Reshaping a nanobody against ClpS

The starting design is a 122-residue nanobody with no well-defined position on its target, the Clp protease adaptor ClpS from Bacteroidota. All structures and shifts in binding described here come from computation, not experiment.

Target sequence: MATFIQNSIRDYEDPKRKYEEDVLVLDEVDDVYKLILHNDDIHTFDEVINALIEICNHDLLQAEQCTMLVHYKGKCTVKTGSMDLLKPMHEKLIARSLTSEIV

Starting nanobody: QVQLQESGGGSVQAGGSLTLSCAASGYTDSPSYMGWFRQAPGKENEGVAAIFIRSGSPTYADSVKGRFTISRDNAKDTVYLRMNSLKPEDTAIYYCASYTLRLSYGGSEVYWGQGTQVTVSS

Folding the sequences together gives this model.
Amino acid sequence: MATFIQNSIRDYEDPKRKYEEDVLVLDEVDDVYKLILHNDDIHTFDEVINALIEICNHDLLQAEQCTMLVHYKGKCTVKTGSMDLLKPMHEKLIARSLTSEIV
Amino acid sequence: QVQLQESGGGSVQAGGSLTLSCAASGYTDSPSYMGWFRQAPGKENEGVAAIFIRSGSPTYADSVKGRFTISRDNAKDTVYLRMNSLKPEDTAIYYCASYTLRLSYGGSEVYWGQGTQVTVSS
């Protein structure tokens, strides 16, 4: 039963793909970090979807897919980019008691 | 408590169409996902279609893609499964499922309907 829903979200794996196409024109790649969201037993889907839209600039479909990956796989890369981009997003996620990290 | 009421099942000849509906009520938190599963005699349950309630984004099993369409109403408490080009192998009891999801799997709630029979004759 759960496998059916998992298959629906595997086509959306990571927003990194679009940013990698843009990064190919950059000659300095020392700012390719990942912002990872981890699961918890506290937050509802709606709370997490709203956070991803508001903090990480996801559209609704992207936020739903990432939230489902966090639910199902335990974590999801929600943004890639420089530390300057990701650090404020990470801090805002932490302020909502969500569990995030930059790697 | 959460109740799911399926309707729209019945008998149809191959190539025909049916539309199933499933109305959710009695929930405290709105469903995140709703979907349809089916079980034919002697077979395991298989997923048919599901929909994100908030966005309306659908998902289909490969065996029904292009033939079945899942949708939800504007009130977001009822989902529909329009089944076209029905085949005898679509014969099954169709169950509605509703998922109220938390970020971790362990906090989520799943509810099932009682099922509605769909019979497709040659």
């Amino acid at each position: 039963m759960a496998t059916f829903i998992q298959n629906s979200i595997r086509d959306y794996e990571d927003p990194k793909r679009k940013y990698e196409e843009d990064v190919l024109v950059l000659d300095e790649v020392d700012d390719v970090y990942k912002l990872i969201l981890h699961n918890d037993d506290i937050h509802t889907f709606d709370e997490v979807i709203n956070a991803l839209i508001e903090i990480c600039n996801h559209d609704l479909l992207q936020a739903e897919q990432c939230t489902m990956l966090v639910h199902y796989k335990g974590k999801c890369t929600v943004k890639t980019g420089s530390m300057d981009l990701l650090k404020p997003m990470h801090e805002k996620l932490i302020a909502r008691s969500l569990t995030s990290e930059i790697v | 408590q959460v109740q799911l009421q399926e309707s729209g099942g019945g008998s149809v000849q191959a190539g025909g169409s049916l539309t199933l509906s499933c109305a959710a009520s009695g929930y405290t938190d709105s469903p995140s996902y709703m979907g349809w599963f089916r079980q034919a005699p002697g077979k395991e349950n298989e997923g048919v279609a599901a929909i994100f309630i908030r966005s309306g984004s659908p998902t289909y099993a490969d065996s029904v893609k292009g033939r079945f369409t899942i949708s939800r109403d504007n009130a977001k408490d009822t989902v529909y499964l329009r089944m076209n080009s029905l085949k005898p192998e679509d014969t099954a009891i169709y169950y509605c499922a509703s998922y109220t999801l938390r970020l971790s799997y362990g906090g989520s709630e799943v509810y099932w309907g009682q099922g509605t029979q769909v019979t497709v004759s040659s």

Residues are numbered sequentially along each chain, without an antibody scheme. Each round makes replacements in the baseline, the best nanobody so far.

Round 1 tries A50E+S104L, in the binding loops CDR2 and CDR3. Neither old residue has contacts that can be trusted. The pair is predicted to bind worse. The nanobody remains unplaced, so there is no interface to explain why.

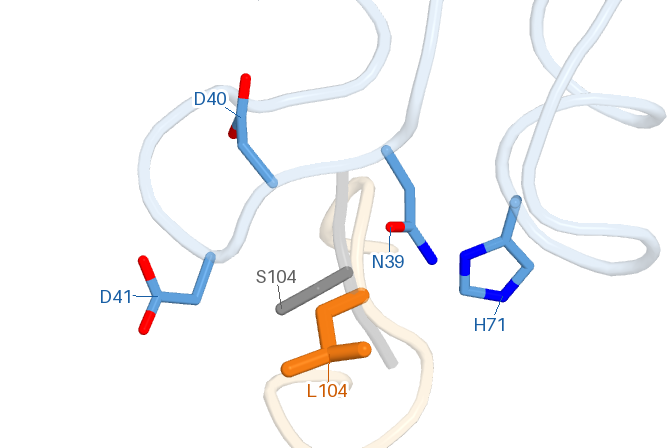
S104L near target Asn39, Asp40, Asp41 and His71, with the old side chain gray, the new one orange and the target residues blue. Each close-up shows one of several predicted models, with close polar atoms joined by dashes; the text counts only contacts that most of the models share.

Round 2 applies Y33L+L101V, shrinking a side chain in CDR1 and another in CDR3, again without known partners. This is expected to reduce affinity. No clear binding mode emerges, and the starting design stays.

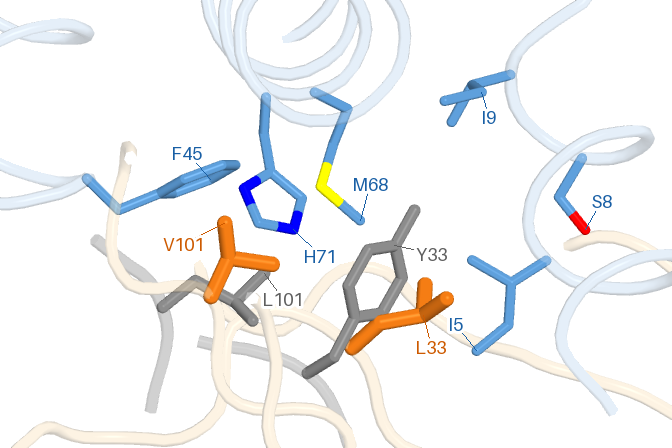
Y33L+L101V with target Ile5, Phe45, Met68 and His71.

Round 3 makes G106N, giving a side chain to a CDR3 glycine with no established contacts. The variant is predicted to bind far better and becomes the baseline. The nanobody now settles on ClpS, with its Asn106 resting against target Asp41 and hydrogen bonding to it. An amide is a good donor for a carboxylate, and losing a flexible glycine may also steady the loop.

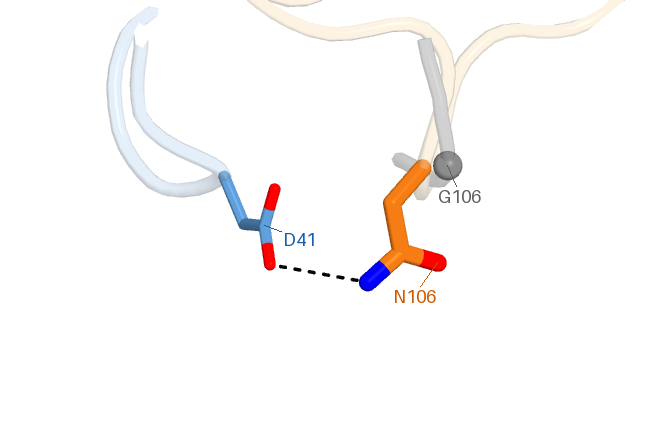
G106N beside target Asp41.

Round 4 tests L101F. The nanobody's Leu101 lies against target Phe45 and His71 and shares a backbone hydrogen bond with Phe45. Predicted binding is much worse. The defined placement disappears, suggesting that a rigid aromatic ring does not fit the space leucine fills.

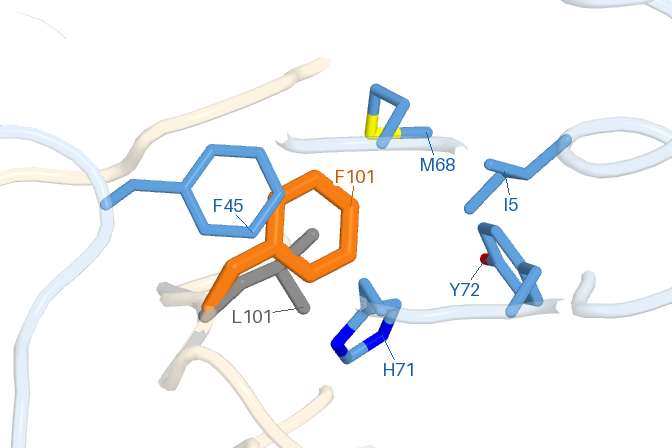
L101F among target Phe45, Met68, His71 and Tyr72.

Round 5 combines Y33I+L103M. Tyr33 touches target Met68 and hydrogen bonds to Tyr72. Leu103 sits among target Asn39, Asp40, Val48 and Val70, its backbone bonded to that of His43. The combination is expected to reduce affinity sharply. The nanobody shifts: Ile33 meets target Ile5, and Met103 reaches target Phe45, Thr67 and His71. Meanwhile its Ser32, Leu101 and Arg102 lose contacts with target Phe45, His71 and Ile42, respectively. The shift may cost more than the new packing returns.

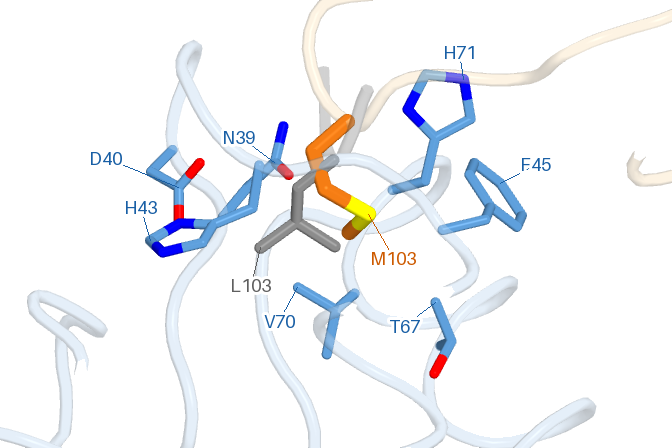
L103M with target Asn39, His43, Phe45, Thr67, Val70 and His71.

Round 6 tries F52I+L103V. Phe52 in CDR2 leans on target Glu64 and Met68, while Leu103 occupies the pocket by target Val48 and Val70. This variant is predicted to bind far worse, and it has no reliable position. Both new side chains are smaller and may leave gaps, though their effects cannot be separated.

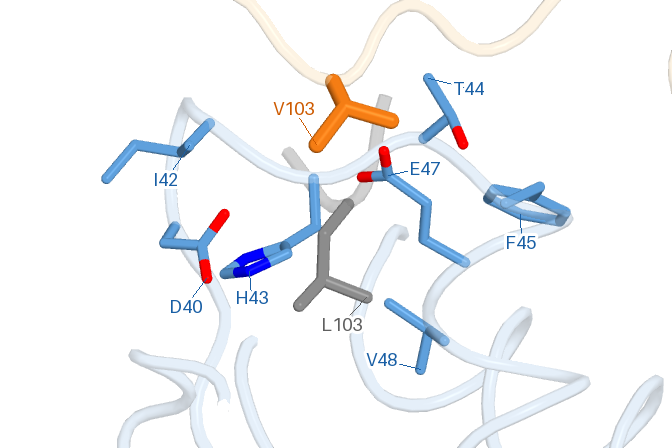
L103V laid onto the earlier design's pose, near target Asp40, His43, Phe45 and Val48.

Round 7 makes L101I, exchanging the leucine against target Phe45 and His71 for its isomer. A large loss of affinity is expected. The nanobody no longer docks convincingly, so hydrophobicity alone seems insufficient here. Isoleucine branches closer to the backbone, which could disturb the main-chain bond to target Phe45.

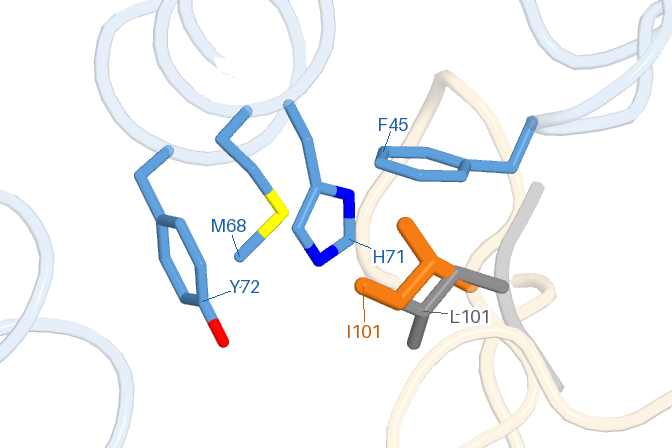
L101I beside target Phe45, Met68, His71 and Tyr72.

Round 8 changes a run of CDR3 with L101E+R102K+L103M. Between the two packed leucines, Arg102 touches target Thr44, bonds to the backbone of Ile42 and uses its own backbone to bond to His71. The result is predicted to bind much worse, with no settled interface. A charge placed against target Phe45 is a plausible cause, but no replacement is tested alone.

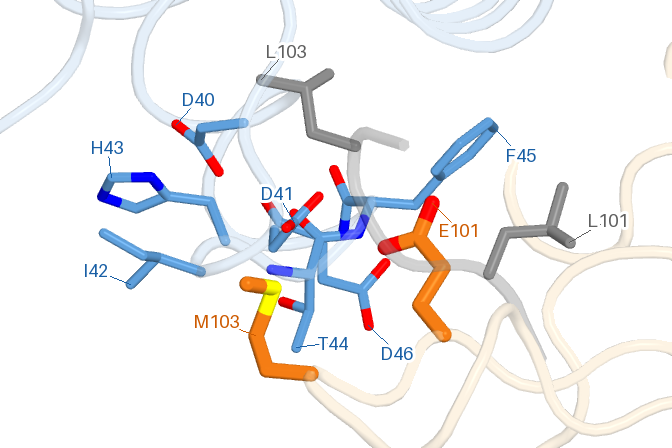
L101E and L103M laid onto the earlier design's pose, along target Asp40 through Asp46.

Round 9 brings F52K+Y105L+S108Q. Phe52 contacts target Glu64 and Met68, Tyr105 rests on target His71, and Ser108 only grazes that histidine. These replacements are expected to reduce affinity greatly. The binding mode becomes uncertain. Lysine could in principle pair with target Glu64, but may be a poor substitute for a ring covering Met68.

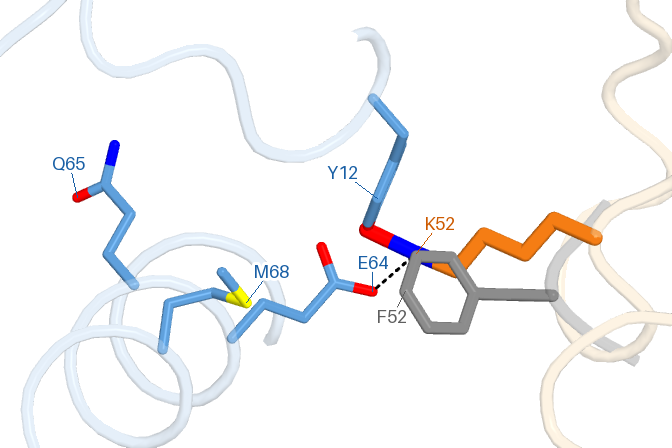
F52K near target Tyr12, Glu64, Gln65 and Met68.

Round 10 tests Y33I+A50T+Y105P. Tyr33 engages target Met68 and Tyr72, Ala50 touches target Phe4, and Tyr105 lies on target His71. The trio is predicted to bind better and is carried forward. Ile33, Thr50 and Pro105 keep the same packing partners, although the hydrogen bond to target Tyr72 goes. The nanobody's Trp112 gains target Met1, and its Thr59 leaves target Phe4. Proline may stiffen CDR3, but the credit belongs to the set. Y33I also appears in round 5, so its company seems to matter.

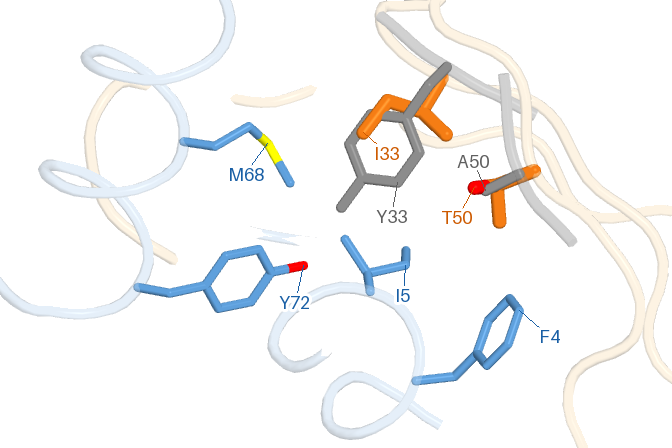
Y33I and A50T with target Phe4, Ile5, Met68 and Tyr72.

Round 11 applies T50A+R102Y+N106G. Thr50 contacts target Phe4, Arg102 meets target Thr44 and His71, and Asn106 sits against target Asp41. Predicted affinity falls. Tyr102 adds contact with target His43, but Ala50 only brushes target Phe4 and Ile5, Gly106 has no lasting partner, and Ser104 loses its backbone bond to target His71. Giving up the asparagine probably contributes, in line with round 3.

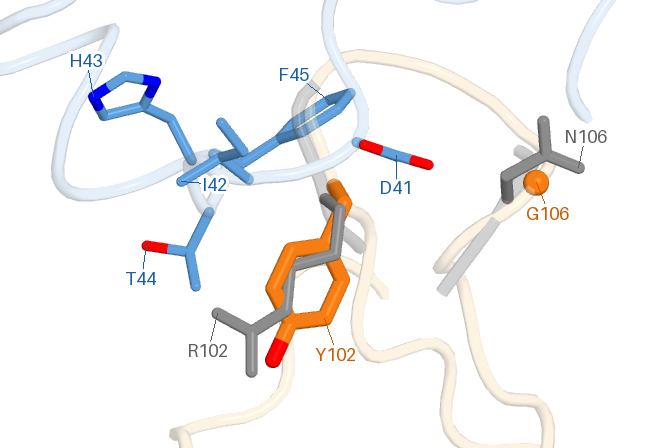
R102Y and N106G along target Asp41 through Phe45.

Round 12 tries S32I+S104G+S108T. Ser32 touches target Phe45, and Ser108 skims target His71. Ser104 rests on target Asn39 and hydrogen bonds to Asp40, Asp41 and His71. The variant is predicted to bind far worse. Ile32 keeps its partner and Thr108 gains a bond to target His71, but Gly104 offers only backbone bonds, to target Asn39 and Asp40. The neighboring Pro105 and Asn106 lose their packing too. Removing the serine hydroxyl likely loosens the loop from this acidic patch.

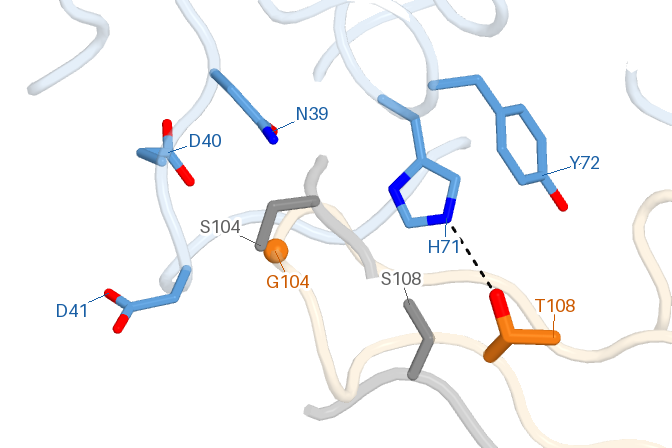
S104G and S108T near target Asn39, Asp40, Asp41 and His71.

Round 13 makes L101G+R102Y+S104V, replacing the leucine on target Phe45, the arginine on target Thr44 and the serine bonded to target Asp40 and Asp41. This is expected to reduce affinity steeply. No dependable arrangement remains, perhaps because glycine removes nonpolar packing while valine's side chain cannot bond to the aspartates.

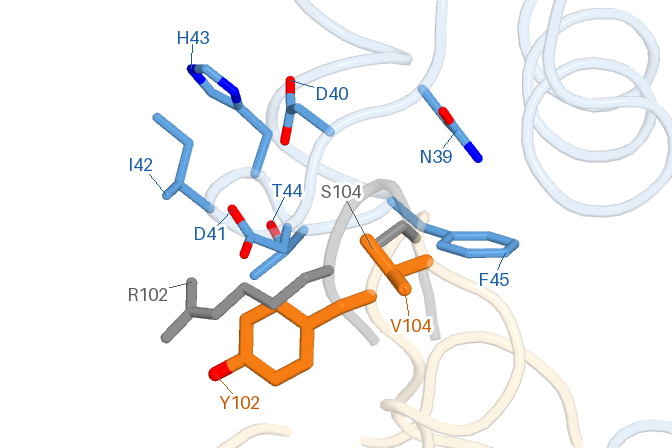
R102Y and S104V along target Asn39 through Phe45.

Round 14 pairs P31I+L103M. Pro31 has no persistent target contact, and Leu103 sits among target Asn39, Asp40, Val48 and Val70. The pair is expected to enhance affinity and becomes the baseline. Met103 keeps those partners and the backbone bond to target His43, while also packing against target Leu37, His43 and Leu98. The nanobody's Phe52 picks up target Phe45. A longer, flexible side chain plausibly fills the pocket better. Still, L103M is part of the discarded variants of rounds 5 and 8, and Ile31, though it has no steady partner, could help indirectly.

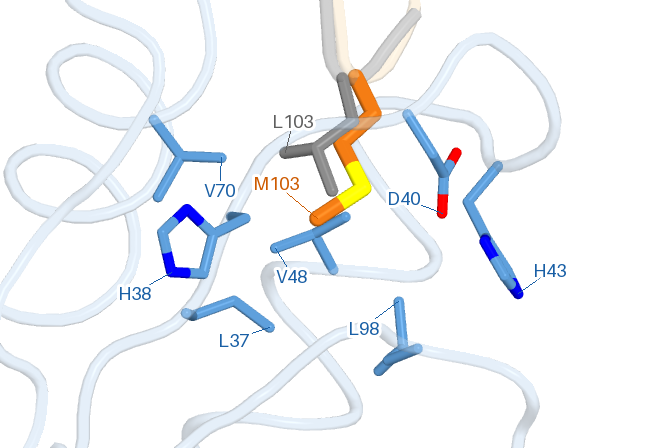
L103M among target Leu37, His43, Val48, Val70 and Leu98.

Round 15 tests F52N+M103Y+N106R. Phe52 covers target Phe45, Glu64 and Met68, Met103 fills the pocket, and Asn106 bonds to target Asp41. Binding is predicted to be much worse, and the nanobody loses its defined seat. Tyrosine may be too bulky for the pocket and asparagine too polar at 52, whatever attraction arginine has for the aspartate.

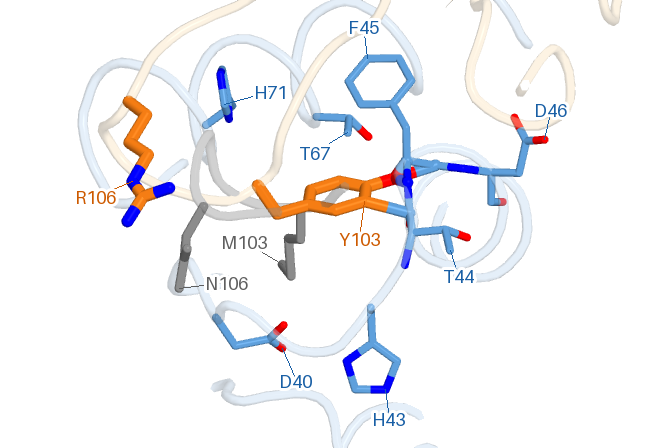
M103Y and N106R near target Asp40, His43, Phe45 and His71.

Round 16 applies S57T+Y99V. Ser57 lightly contacts target Leu61 and Glu64, while Tyr99 lies against target Ile5. The pair is predicted to bind worse. Thr57 finds target Tyr12, but Val99 scarcely reaches target Ile5. The nanobody's Ser32, Asn45 and Ser55 also lose contacts with target Phe45, Met1 and Glu64, respectively, suggesting small losses spread across the interface.

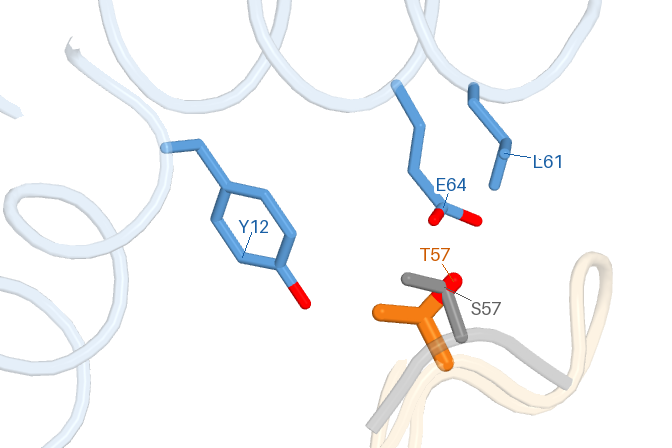
S57T with target Tyr12, Leu61 and Glu64.

Round 17 makes S57L, enlarging the same serine at the fringe of target Leu61 and Glu64. Predicted affinity is essentially unchanged, and the baseline stays. Leu57 does settle against target Leu61, but this extra contact apparently adds little.

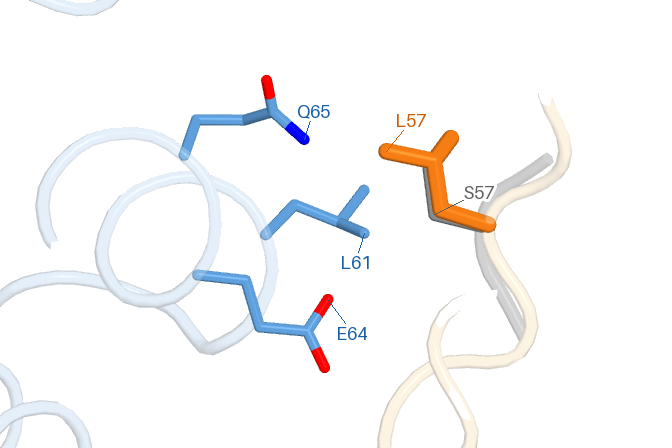
S57L beside target Leu61, Glu64 and Gln65.

The best design overall comes from round 14. It carries P31I+Y33I+A50T+L103M+Y105P+G106N, has a confidently modelled interface and is predicted to bind far better than the start.

Final nanobody: QVQLQESGGGSVQAGGSLTLSCAASGYTDSISIMGWFRQAPGKENEGVATIFIRSGSPTYADSVKGRFTISRDNAKDTVYLRMNSLKPEDTAIYYCASYTLRMSPNGSEVYWGQGTQVTVSS

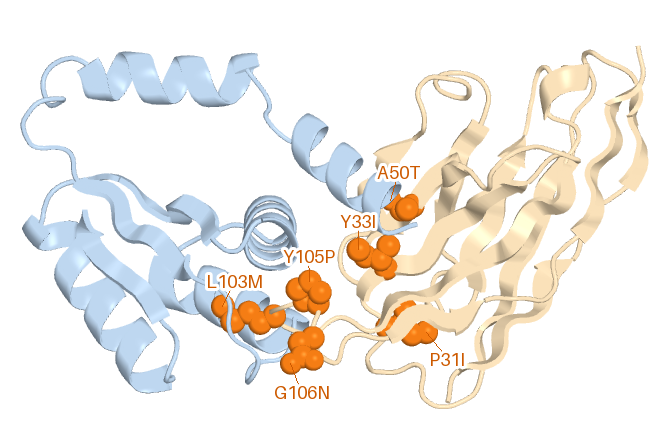
The whole final complex, with ClpS pale blue, the nanobody pale orange and the side chains that differ from the start as orange spheres.

Against this target, the predictions favor a CDR3 whose residues 101 to 106 carry the interface, with backbone bonds to target Asp40, His43 and Phe45. Position 101 prefers leucine, since even isoleucine or phenylalanine is costly. Position 103 suits leucine or, in a compatible setting, methionine reaching toward target Leu37 and Leu98. Small hydrogen bond donors, Ser104 and Asn106, match the target's Asp40 and Asp41, and Asn106 is the only gain traced to a single replacement.

Around that core, the predictions favor an aromatic Phe52 and a nonpolar residue at 33 over target Met68, Pro105 on target His71, and Thr50 and Tyr99 at target Phe4 and Ile5, though this evidence comes from combined replacements. They argue against glycine at 101, 104 or 106, charged or polar side chains at 52 and 101, and valine or tyrosine at 103. Added contacts at positions such as 57 and 108 bring no evident predicted gain, so preserving the fit of CDR3 comes first.